# Shaping a nanobody against an Allobaculum IS110 family transposase

The target is an IS110 family transposase from Allobaculum, possibly a single domain of it: MTIQIQKSVCAGLDVHKNNVYACVCCSVKDPKTNVDVLKLKSKKFRSNHTDLSEMCDWILEMTKKILKSQPHDPIDVYMESTGKYSTPVYNVCEEKKLIPHIVNPKHVRMITGQKTDQKDAAWIAELGINGLLRESYIPERRI

The starting binder is a nanobody (VHH): EVQLVESGGGVVQPGGSLRLSCVASRITIKYRAMAWYRQTPGNQRDWLATITASGAAYYADSVKGRFTVSRDNAKNTVYLQMNSLRPEDTALYYCRDGLDGYWGQGTLVTVSS

Backbone model:
Amino acid sequence: MTIQIQKSVCAGLDVHKNNVYACVCCSVKDPKTNVDVLKLKSKKFRSNHTDLSEMCDWILEMTKKILKSQPHDPIDVYMESTGKYSTPVYNVCEEKKLIPHIVNPKHVRMITGQKTDQKDAAWIAELGINGLLRESYIPERRI
Amino acid sequence: EVQLVESGGGVVQPGGSLRLSCVASRITIKYRAMAWYRQTPGNQRDWLATITASGAAYYADSVKGRFTVSRDNAKNTVYLQMNSLRPEDTALYYCRDGLDGYWGQGTLVTVSS
């Protein structure tokens, strides 16, 4: 019997030129029903290096607050490629020992038939924690 | 169907070394972070090491300095080099892809004196 184990935590990022919207998504067991439920927290950050470092620290802090003593793996962070804007975010995530991924959430919408034009961080995090994202073909290319 | 197949487990004496392999099929690991875990009976799976798509490697404190994760994208394979093995390293070892969360079936490592 193959057991599929979902992630306990991931984050989704919606990367723009001047801002990054971040959402931490944690899977916690509801003590009443013993069923896993998702908890999401979102925050907006500016795209400069200092604020991106704060974003990564916020992801780590929110994970500790939500999961408390529950052990967790290094946190997967999912973002779409936005050309040159996503590369600095990817690099800061690695500096902070988060696990960045460049993904294409459009593929999931096409397959599932669900349609939201949201590229919001919460939607990306929900897809990521459920294993519904696919890698982009090309990590950042310069011309 | 996606498969991750671990191999290289076995029985070794304390202080010995093993190299584990994880061969992926139906996915390409080139653009994915890949990770190693282990599990003892009755316990949750413990994270050991992760290697990002860019090649950055991260380790749990319990194995830092003894274990090395690496990747060979041309072979669609991730490795875990385990040195200075201890009896407490005895476990079923799994690889996991960091995007979809697929697990392999595991390879058993036994370290006994």

Residues are numbered sequentially along each chain, not by an antibody convention. All structures and binding effects described here are computed rather than measured.

The site spans loop, strand and helical parts of the target. At the start, the binder's CDR2 loop meets target Tyr90, Glu94 and the stretch from Lys97 to Ile99. CDR3 reaches target Ile5, Tyr78 and the loop from Leu133 to Glu135, which CDR1 also touches. The framework contributes too, resting against target Ile5, Asp73 and Pro74.

Each design is made from the best one so far, called the template, and compared with it.

## 1. Leucine 99 to asparagine

With leucine 99 changed to asparagine in CDR3, we'd expect binding to be far weaker than the template's. Binder Leu99 nestles against target Tyr78, Leu133, Arg134 and Glu135. A polar amide may give up nonpolar contact that this template needs, but the variant cannot be placed reliably on the target, so that remains an inference.

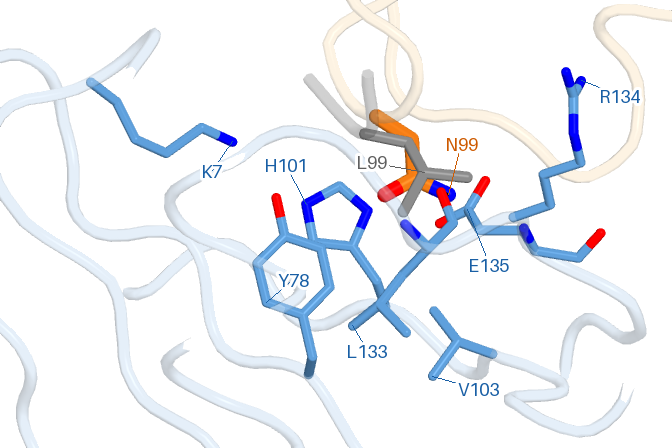
Leucine 99 to asparagine, with the old side chain gray, the new one orange, and target residues including Tyr78, Leu133 and Glu135 blue. Dashes in these pictures mark polar contacts in a single prediction; a bond that most other predictions lack is treated as absent in the text.

## 2. Leucine 99 to asparagine, glycine 101 to valine

With leucine 99 to asparagine and glycine 101 to valine in place, the binder is predicted to bind far worse. Binder Gly101, also in CDR3, has no lasting contact with the target. No trustworthy arrangement emerges for the variant, so adding valine does not rescue the asparagine.

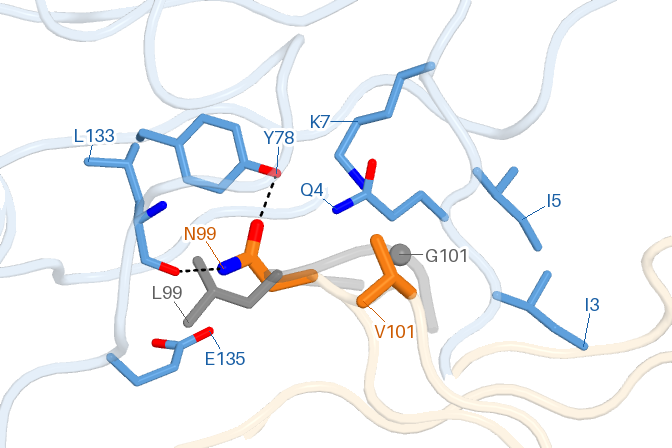
Leucine 99 to asparagine and glycine 101 to valine, with target Gln4, Lys7, Tyr78 and Leu133.

## 3. Alanine 33 to serine, glycine 101 to valine

The predicted consequence of alanine 33 to serine with glycine 101 to valine is greatly weakened binding. Ala33 in CDR1 only grazes target Ile99, His101 and Glu135. The variant's position is too uncertain to read contacts from, and neither change can be blamed alone. The starting design remains the template.

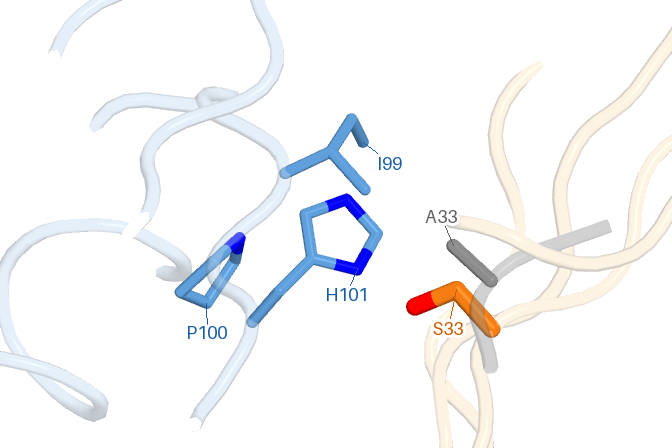
Alanine 33 to serine, with target Ile99, Pro100 and His101.

## 4. Glycine 98 to threonine, glycine 101 to valine

Against the target, the design combining glycine 98 to threonine and glycine 101 to valine is predicted to perform better than the template. In CDR3, Gly98 merely brushes the target, whereas Thr98 hydrogen-bonds to target His101 and, through its own backbone, to Lys7. Binder Val101 now rests on target Gln4, while binder Arg45 and Arg96 lose their contacts with target Ile5.

Replacing glycines with branched residues may both fill space and stiffen the loop. The credit belongs to the pair, and both changes carry forward.

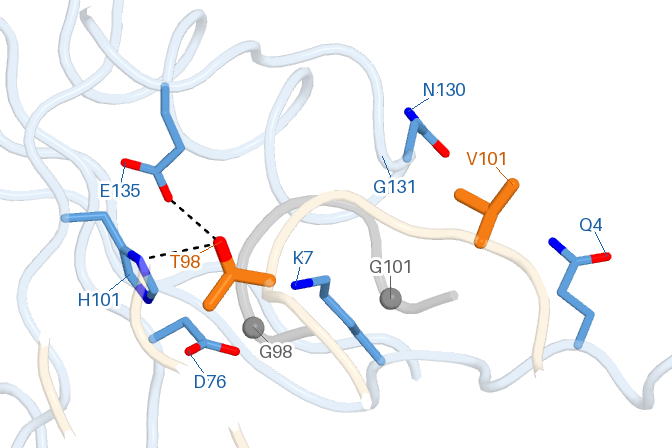
Glycine 98 to threonine and glycine 101 to valine, with target Gln4, Lys7, Asp76 and His101.

## 5. Tyrosine 58 to phenylalanine

The tyrosine 58 to phenylalanine variant is expected to bind more strongly. Removing the hydroxyl costs this CDR2 residue a hydrogen bond to the backbone of target Glu94, but the ring now lies against Glu94 as well as Lys97 and Ile99. Binder Ala56 also gains contact with target Glu94, and binder Arg96 forms a salt bridge with target Asp73.

The ring may settle better without a hydroxyl to accommodate. Phe58 joins the template.

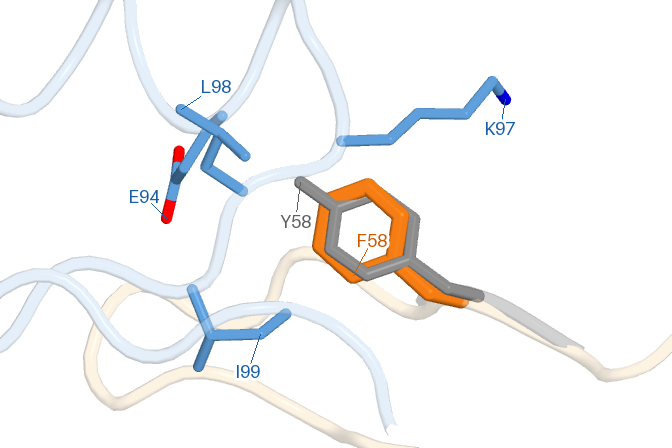
Tyrosine 58 to phenylalanine, with target Glu94, Lys97, Leu98 and Ile99.

## 6. Alanine 33 to serine

For alanine 33 to serine alone, we'd expect weaker binding than the template's. Serine, like alanine, skims target Ile99 and His101, and it also brushes Pro100, but it makes no hydrogen bond to the target. Binder Thr52 meanwhile loses its packing against target Glu94. An unpartnered hydroxyl may be costly here, and Ala33 stays.

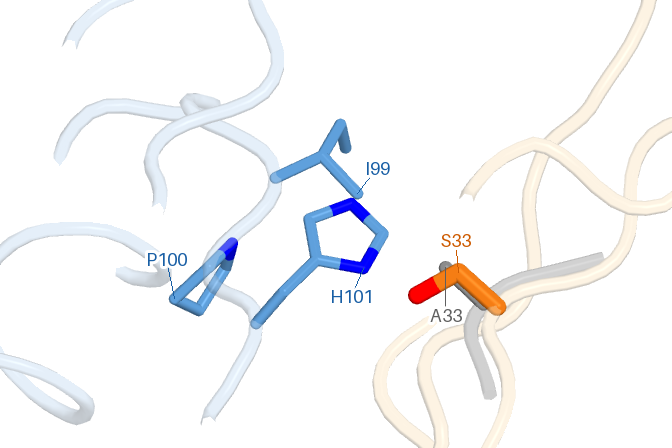
Alanine 33 to serine, beside target Ile99, Pro100 and His101.

## 7. Serine 54 to asparagine

With serine 54 changed to asparagine in CDR2, the binder is predicted to bind worse. Both residues lean on target Tyr90 and hydrogen-bond to Glu94, but only serine also bonds to Tyr90 through its backbone. Farther away, binder Arg96 loses its salt bridge and binder Val101 leaves target Gln4. The longer side chain may nudge the binder out of position, and it is not kept.

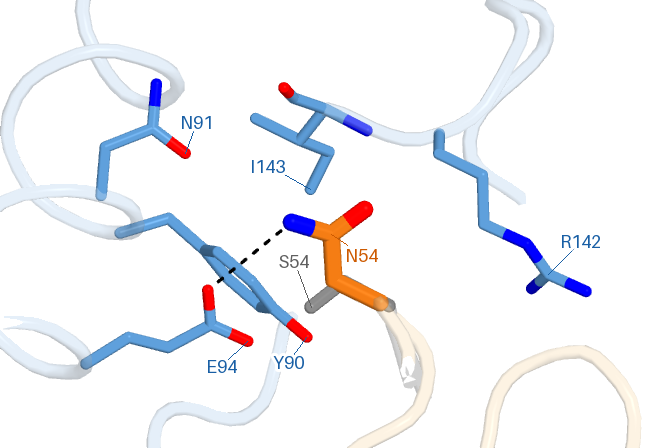
Serine 54 to asparagine, with target Tyr90, Asn91 and Glu94.

## 8. Serine 54 to asparagine, alanine 56 to arginine

The modelled consequence of serine 54 to asparagine with alanine 56 to arginine is weakened binding. Binder Asn54 still touches target Tyr90 but bonds to neither Tyr90 nor Glu94. Arginine could in principle pair with a glutamate, yet binder Arg56 only rests against target Glu94, as alanine does. The binder's Arg96 salt bridge also goes, and the template stands.

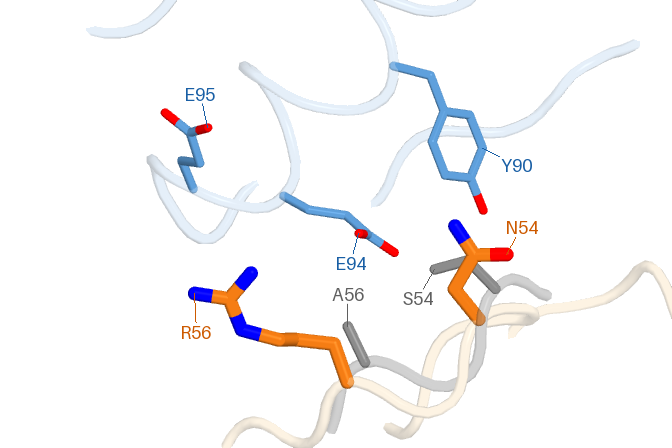
Serine 54 to asparagine and alanine 56 to arginine, with target Tyr90, Glu94 and Glu95.

## 9. Tyrosine 31 to glycine, threonine 98 to alanine

The design with tyrosine 31 to glycine and threonine 98 to alanine is predicted to perform far worse than the template. Tyr31 in CDR1 lies against target Tyr137 and hydrogen-bonds to the backbone of Ile138, while glycine offers only a faint touch on Glu135. Binder Ala98 keeps its backbone bond to target Lys7, but binder Arg96 loses its salt bridge.

Losing the aromatic ring is a plausible cause, although the changes are not separated. Neither is kept.

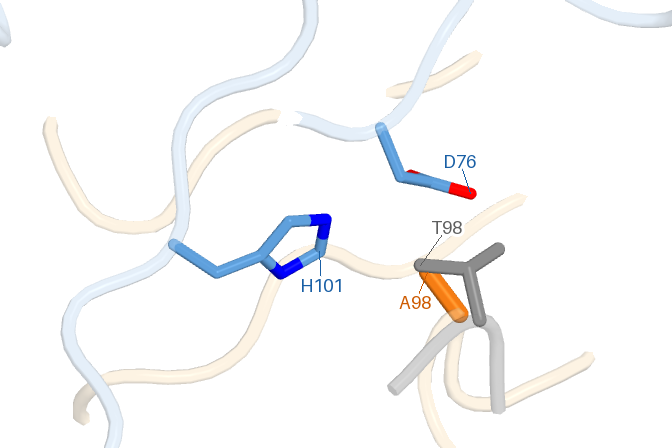
Threonine 98 to alanine, with target Asp76 and His101.

## 10. Tyrosine 31 to arginine, leucine 99 to phenylalanine

The variant with tyrosine 31 to arginine and leucine 99 to phenylalanine is expected to bind about as strongly as the template. Binder Arg31 contacts target Glu135 and Ile138 but lacks tyrosine's hydrogen bond. Binder Phe99 keeps leucine's partners, reaches target His101 and Val103, and bonds through its backbone to Tyr78. A gain may offset a loss, or both changes may be neutral. The template is unchanged.

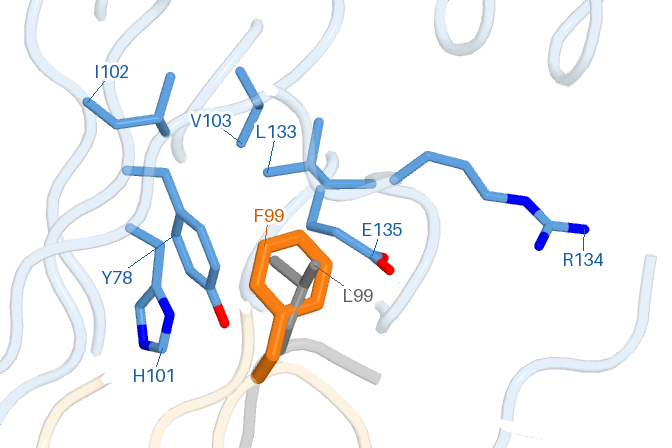
Leucine 99 to phenylalanine, with target Tyr78, His101, Val103 and Leu133.

## 11. Alanine 53 to phenylalanine, arginine 96 to tyrosine

For alanine 53 to phenylalanine with arginine 96 to tyrosine, we'd expect far weaker binding. Ala53 in CDR2 just reaches target Tyr90, and Arg96 in CDR3 pairs with target Asp73 while sitting near the like-charged Lys7. Added bulk or lost charge could be responsible, but without a dependable model of the complex the contacts cannot decide. Both changes are dropped.

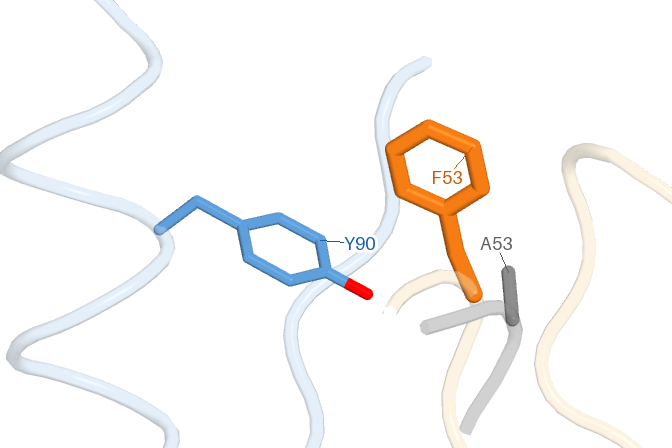
Alanine 53 to phenylalanine, with target Tyr90.

## 12. Arginine 32 to lysine, valine 101 to leucine

With arginine 32 to lysine and valine 101 to leucine in place, the binder is predicted to bind better. Lys32 in CDR1 sits against target Glu135, as arginine does. Binder Leu101 keeps target Gln4 and extends to Lys7 and Gly131. Binder Thr98 regains its hydrogen bond to target His101, although binder Asp97 now approaches the like-charged target Glu135.

Leucine's longer reach is an appealing explanation, but it is not tested alone. Both changes enter the template.

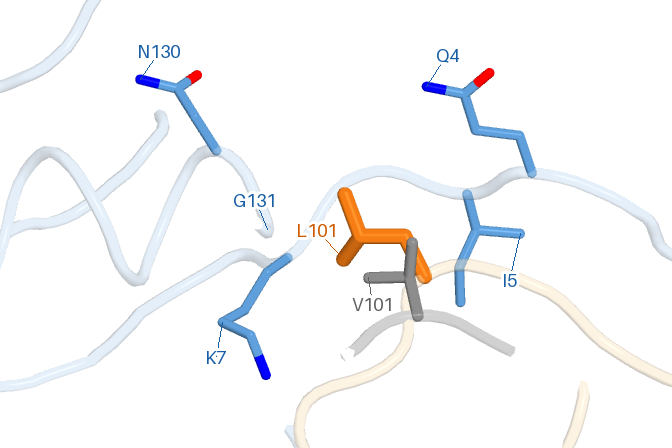
Valine 101 to leucine, with target Gln4, Lys7 and Gly131.

## 13. Phenylalanine 58 to tyrosine, leucine 101 to valine

The computed consequence of phenylalanine 58 to tyrosine with leucine 101 to valine is weakened binding. Binder Tyr58 trades packing against target Glu94 for hydrogen bonds to the backbone of Glu94 and Leu98. Binder Val101 scarcely reaches target Gln4 and Gly131. The added bonds apparently do not repay the lost packing, so Phe58 and Leu101 stay.

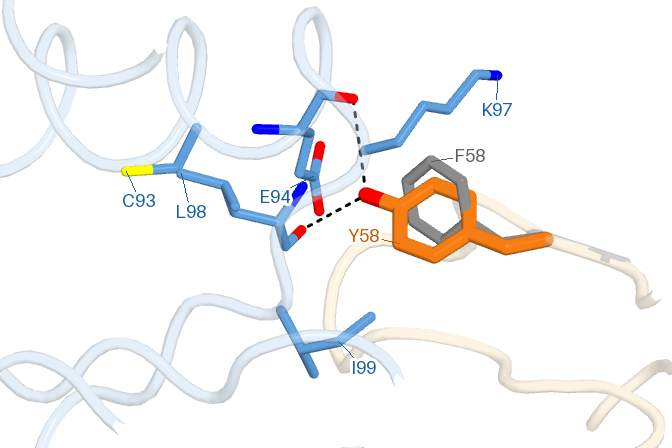
Phenylalanine 58 to tyrosine, with target Glu94, Lys97, Leu98 and Ile99.

## 14. Lysine 30 to isoleucine, serine 54 to asparagine

Against the target, the design with lysine 30 to isoleucine and serine 54 to asparagine is predicted to perform worse than the template. Position 30 in CDR1 makes no persistent contact with either side chain. Binder Asn54 lacks serine's hydrogen bonds to target Tyr90 and Glu94, and design 7 suggests it is the likelier cause. Neither change carries forward.

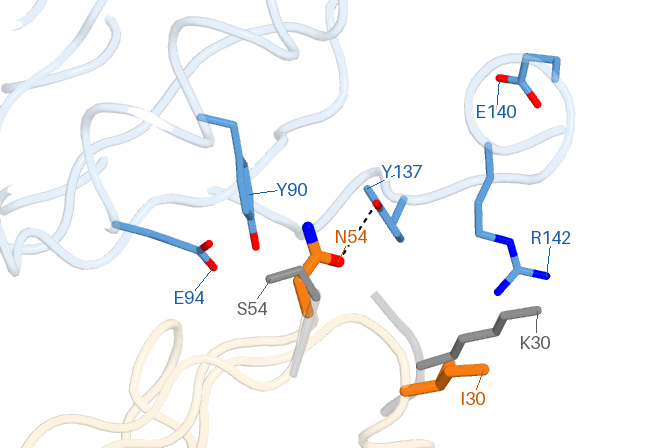
Serine 54 to asparagine and lysine 30 to isoleucine, with target Tyr90, Glu94 and Tyr137.

## 15. Leucine 99 to asparagine

On the current template, the leucine 99 to asparagine variant is expected to bind about as strongly. Binder Asn99 exchanges leucine's broad packing for hydrogen bonds to target Tyr78, which it still lies against, and to the backbone of Leu133. Binder Lys32 loses contact with target Glu135.

Compare design 1, where the same change is very costly. The changes adopted since may hold the binder steadily enough for asparagine to find partners. With no clear gain, Leu99 stays.

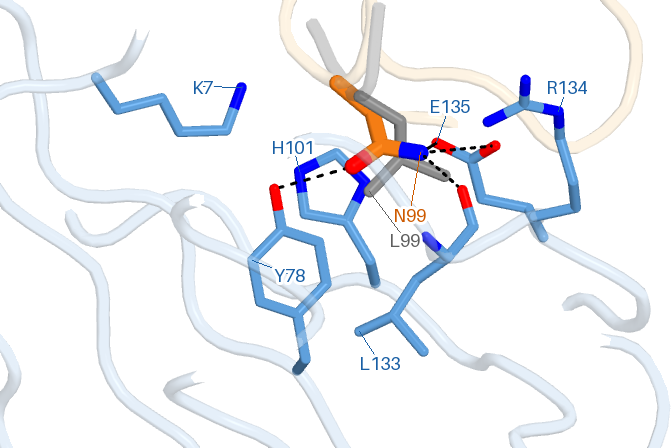
Leucine 99 to asparagine, with target Tyr78, Leu133, Arg134 and Glu135.

## 16. Serine 54 to asparagine, leucine 101 to valine

For serine 54 to asparagine with leucine 101 to valine, we'd expect weaker binding than the template's. Binder Asn54 again lacks the bonds to target Tyr90 and Glu94, and binder Val101 only grazes target Gln4. Binder Thr98 loses its bond to target His101. Binder Arg96 is no longer close to target Lys7, but any eased repulsion seems insufficient to compensate. The template stands.

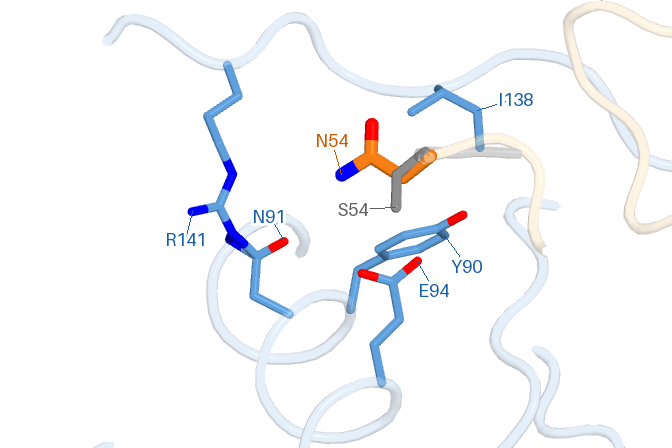
Serine 54 to asparagine, beside target Tyr90, Asn91 and Glu94.

## 17. Alanine 53 to isoleucine

With alanine 53 changed to isoleucine, the binder is predicted to bind far worse. Despite its size, isoleucine touches target Tyr90 only lightly, as alanine does. Its neighbours lose packing: binder Ser54 against target Tyr90, and binder Ala56 against target Glu94. The bulk may displace CDR2, a reading that also fits design 11. Ala53 stays.

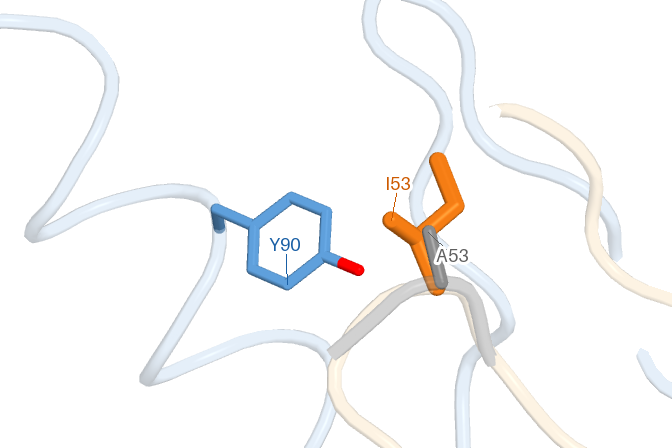
Alanine 53 to isoleucine, with target Tyr90.

## The resulting binder

Design 12 is the best overall. It differs from the start by arginine 32 to lysine, tyrosine 58 to phenylalanine, glycine 98 to threonine and glycine 101 to leucine. It is predicted to bind far better than the start, and its interface is modelled with confidence.

Its sequence is: EVQLVESGGGVVQPGGSLRLSCVASRITIKYKAMAWYRQTPGNQRDWLATITASGAAFYADSVKGRFTVSRDNAKNTVYLQMNSLRPEDTALYYCRDTLDLYWGQGTLVTVSS

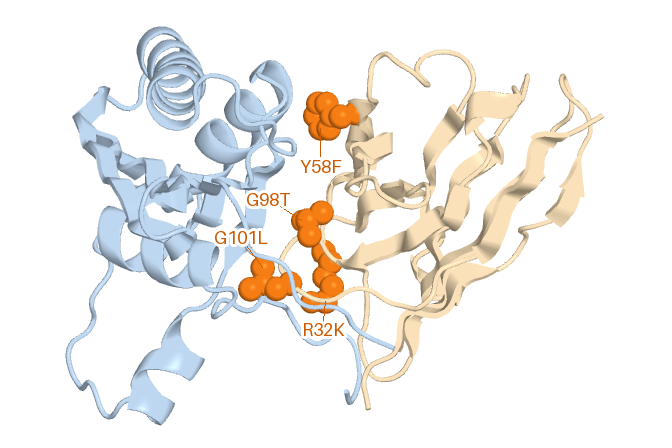
The whole final complex, with the target pale blue, the binder pale orange, and side chains that differ from the start as orange spheres.

## What this target wants from a binder

In CDR3, the predictions favor side chains over glycine at positions 98 and 101, though these are only tested in combinations. Threonine at 98 hydrogen-bonds to target Lys7, Asp76 and His101, and leucine at 101 spans target Gln4, Lys7 and Gly131. Leucine is a dependable choice at binder position 99, against target Tyr78 and Leu133. Phenylalanine is tolerated there alongside binder Arg31, and asparagine only on the improved template.

In CDR2, the predictions favor a close fit to target Tyr90 and Glu94: a small alanine at 53, a short hydrogen-bonding serine at 54, and an aromatic ring without a hydroxyl at 58. In CDR1, they support keeping alanine at 33 and a large side chain at 31 to reach the target's loop around Ile138. The unchanged binder residues Tyr37, Trp47, Thr50, Thr52 and Trp103 also carry the modelled interface.

The predictions argue against bulk at binder position 53, asparagine at 54 and serine at 33, and against assuming that an added hydrogen bond is worth the packing it replaces.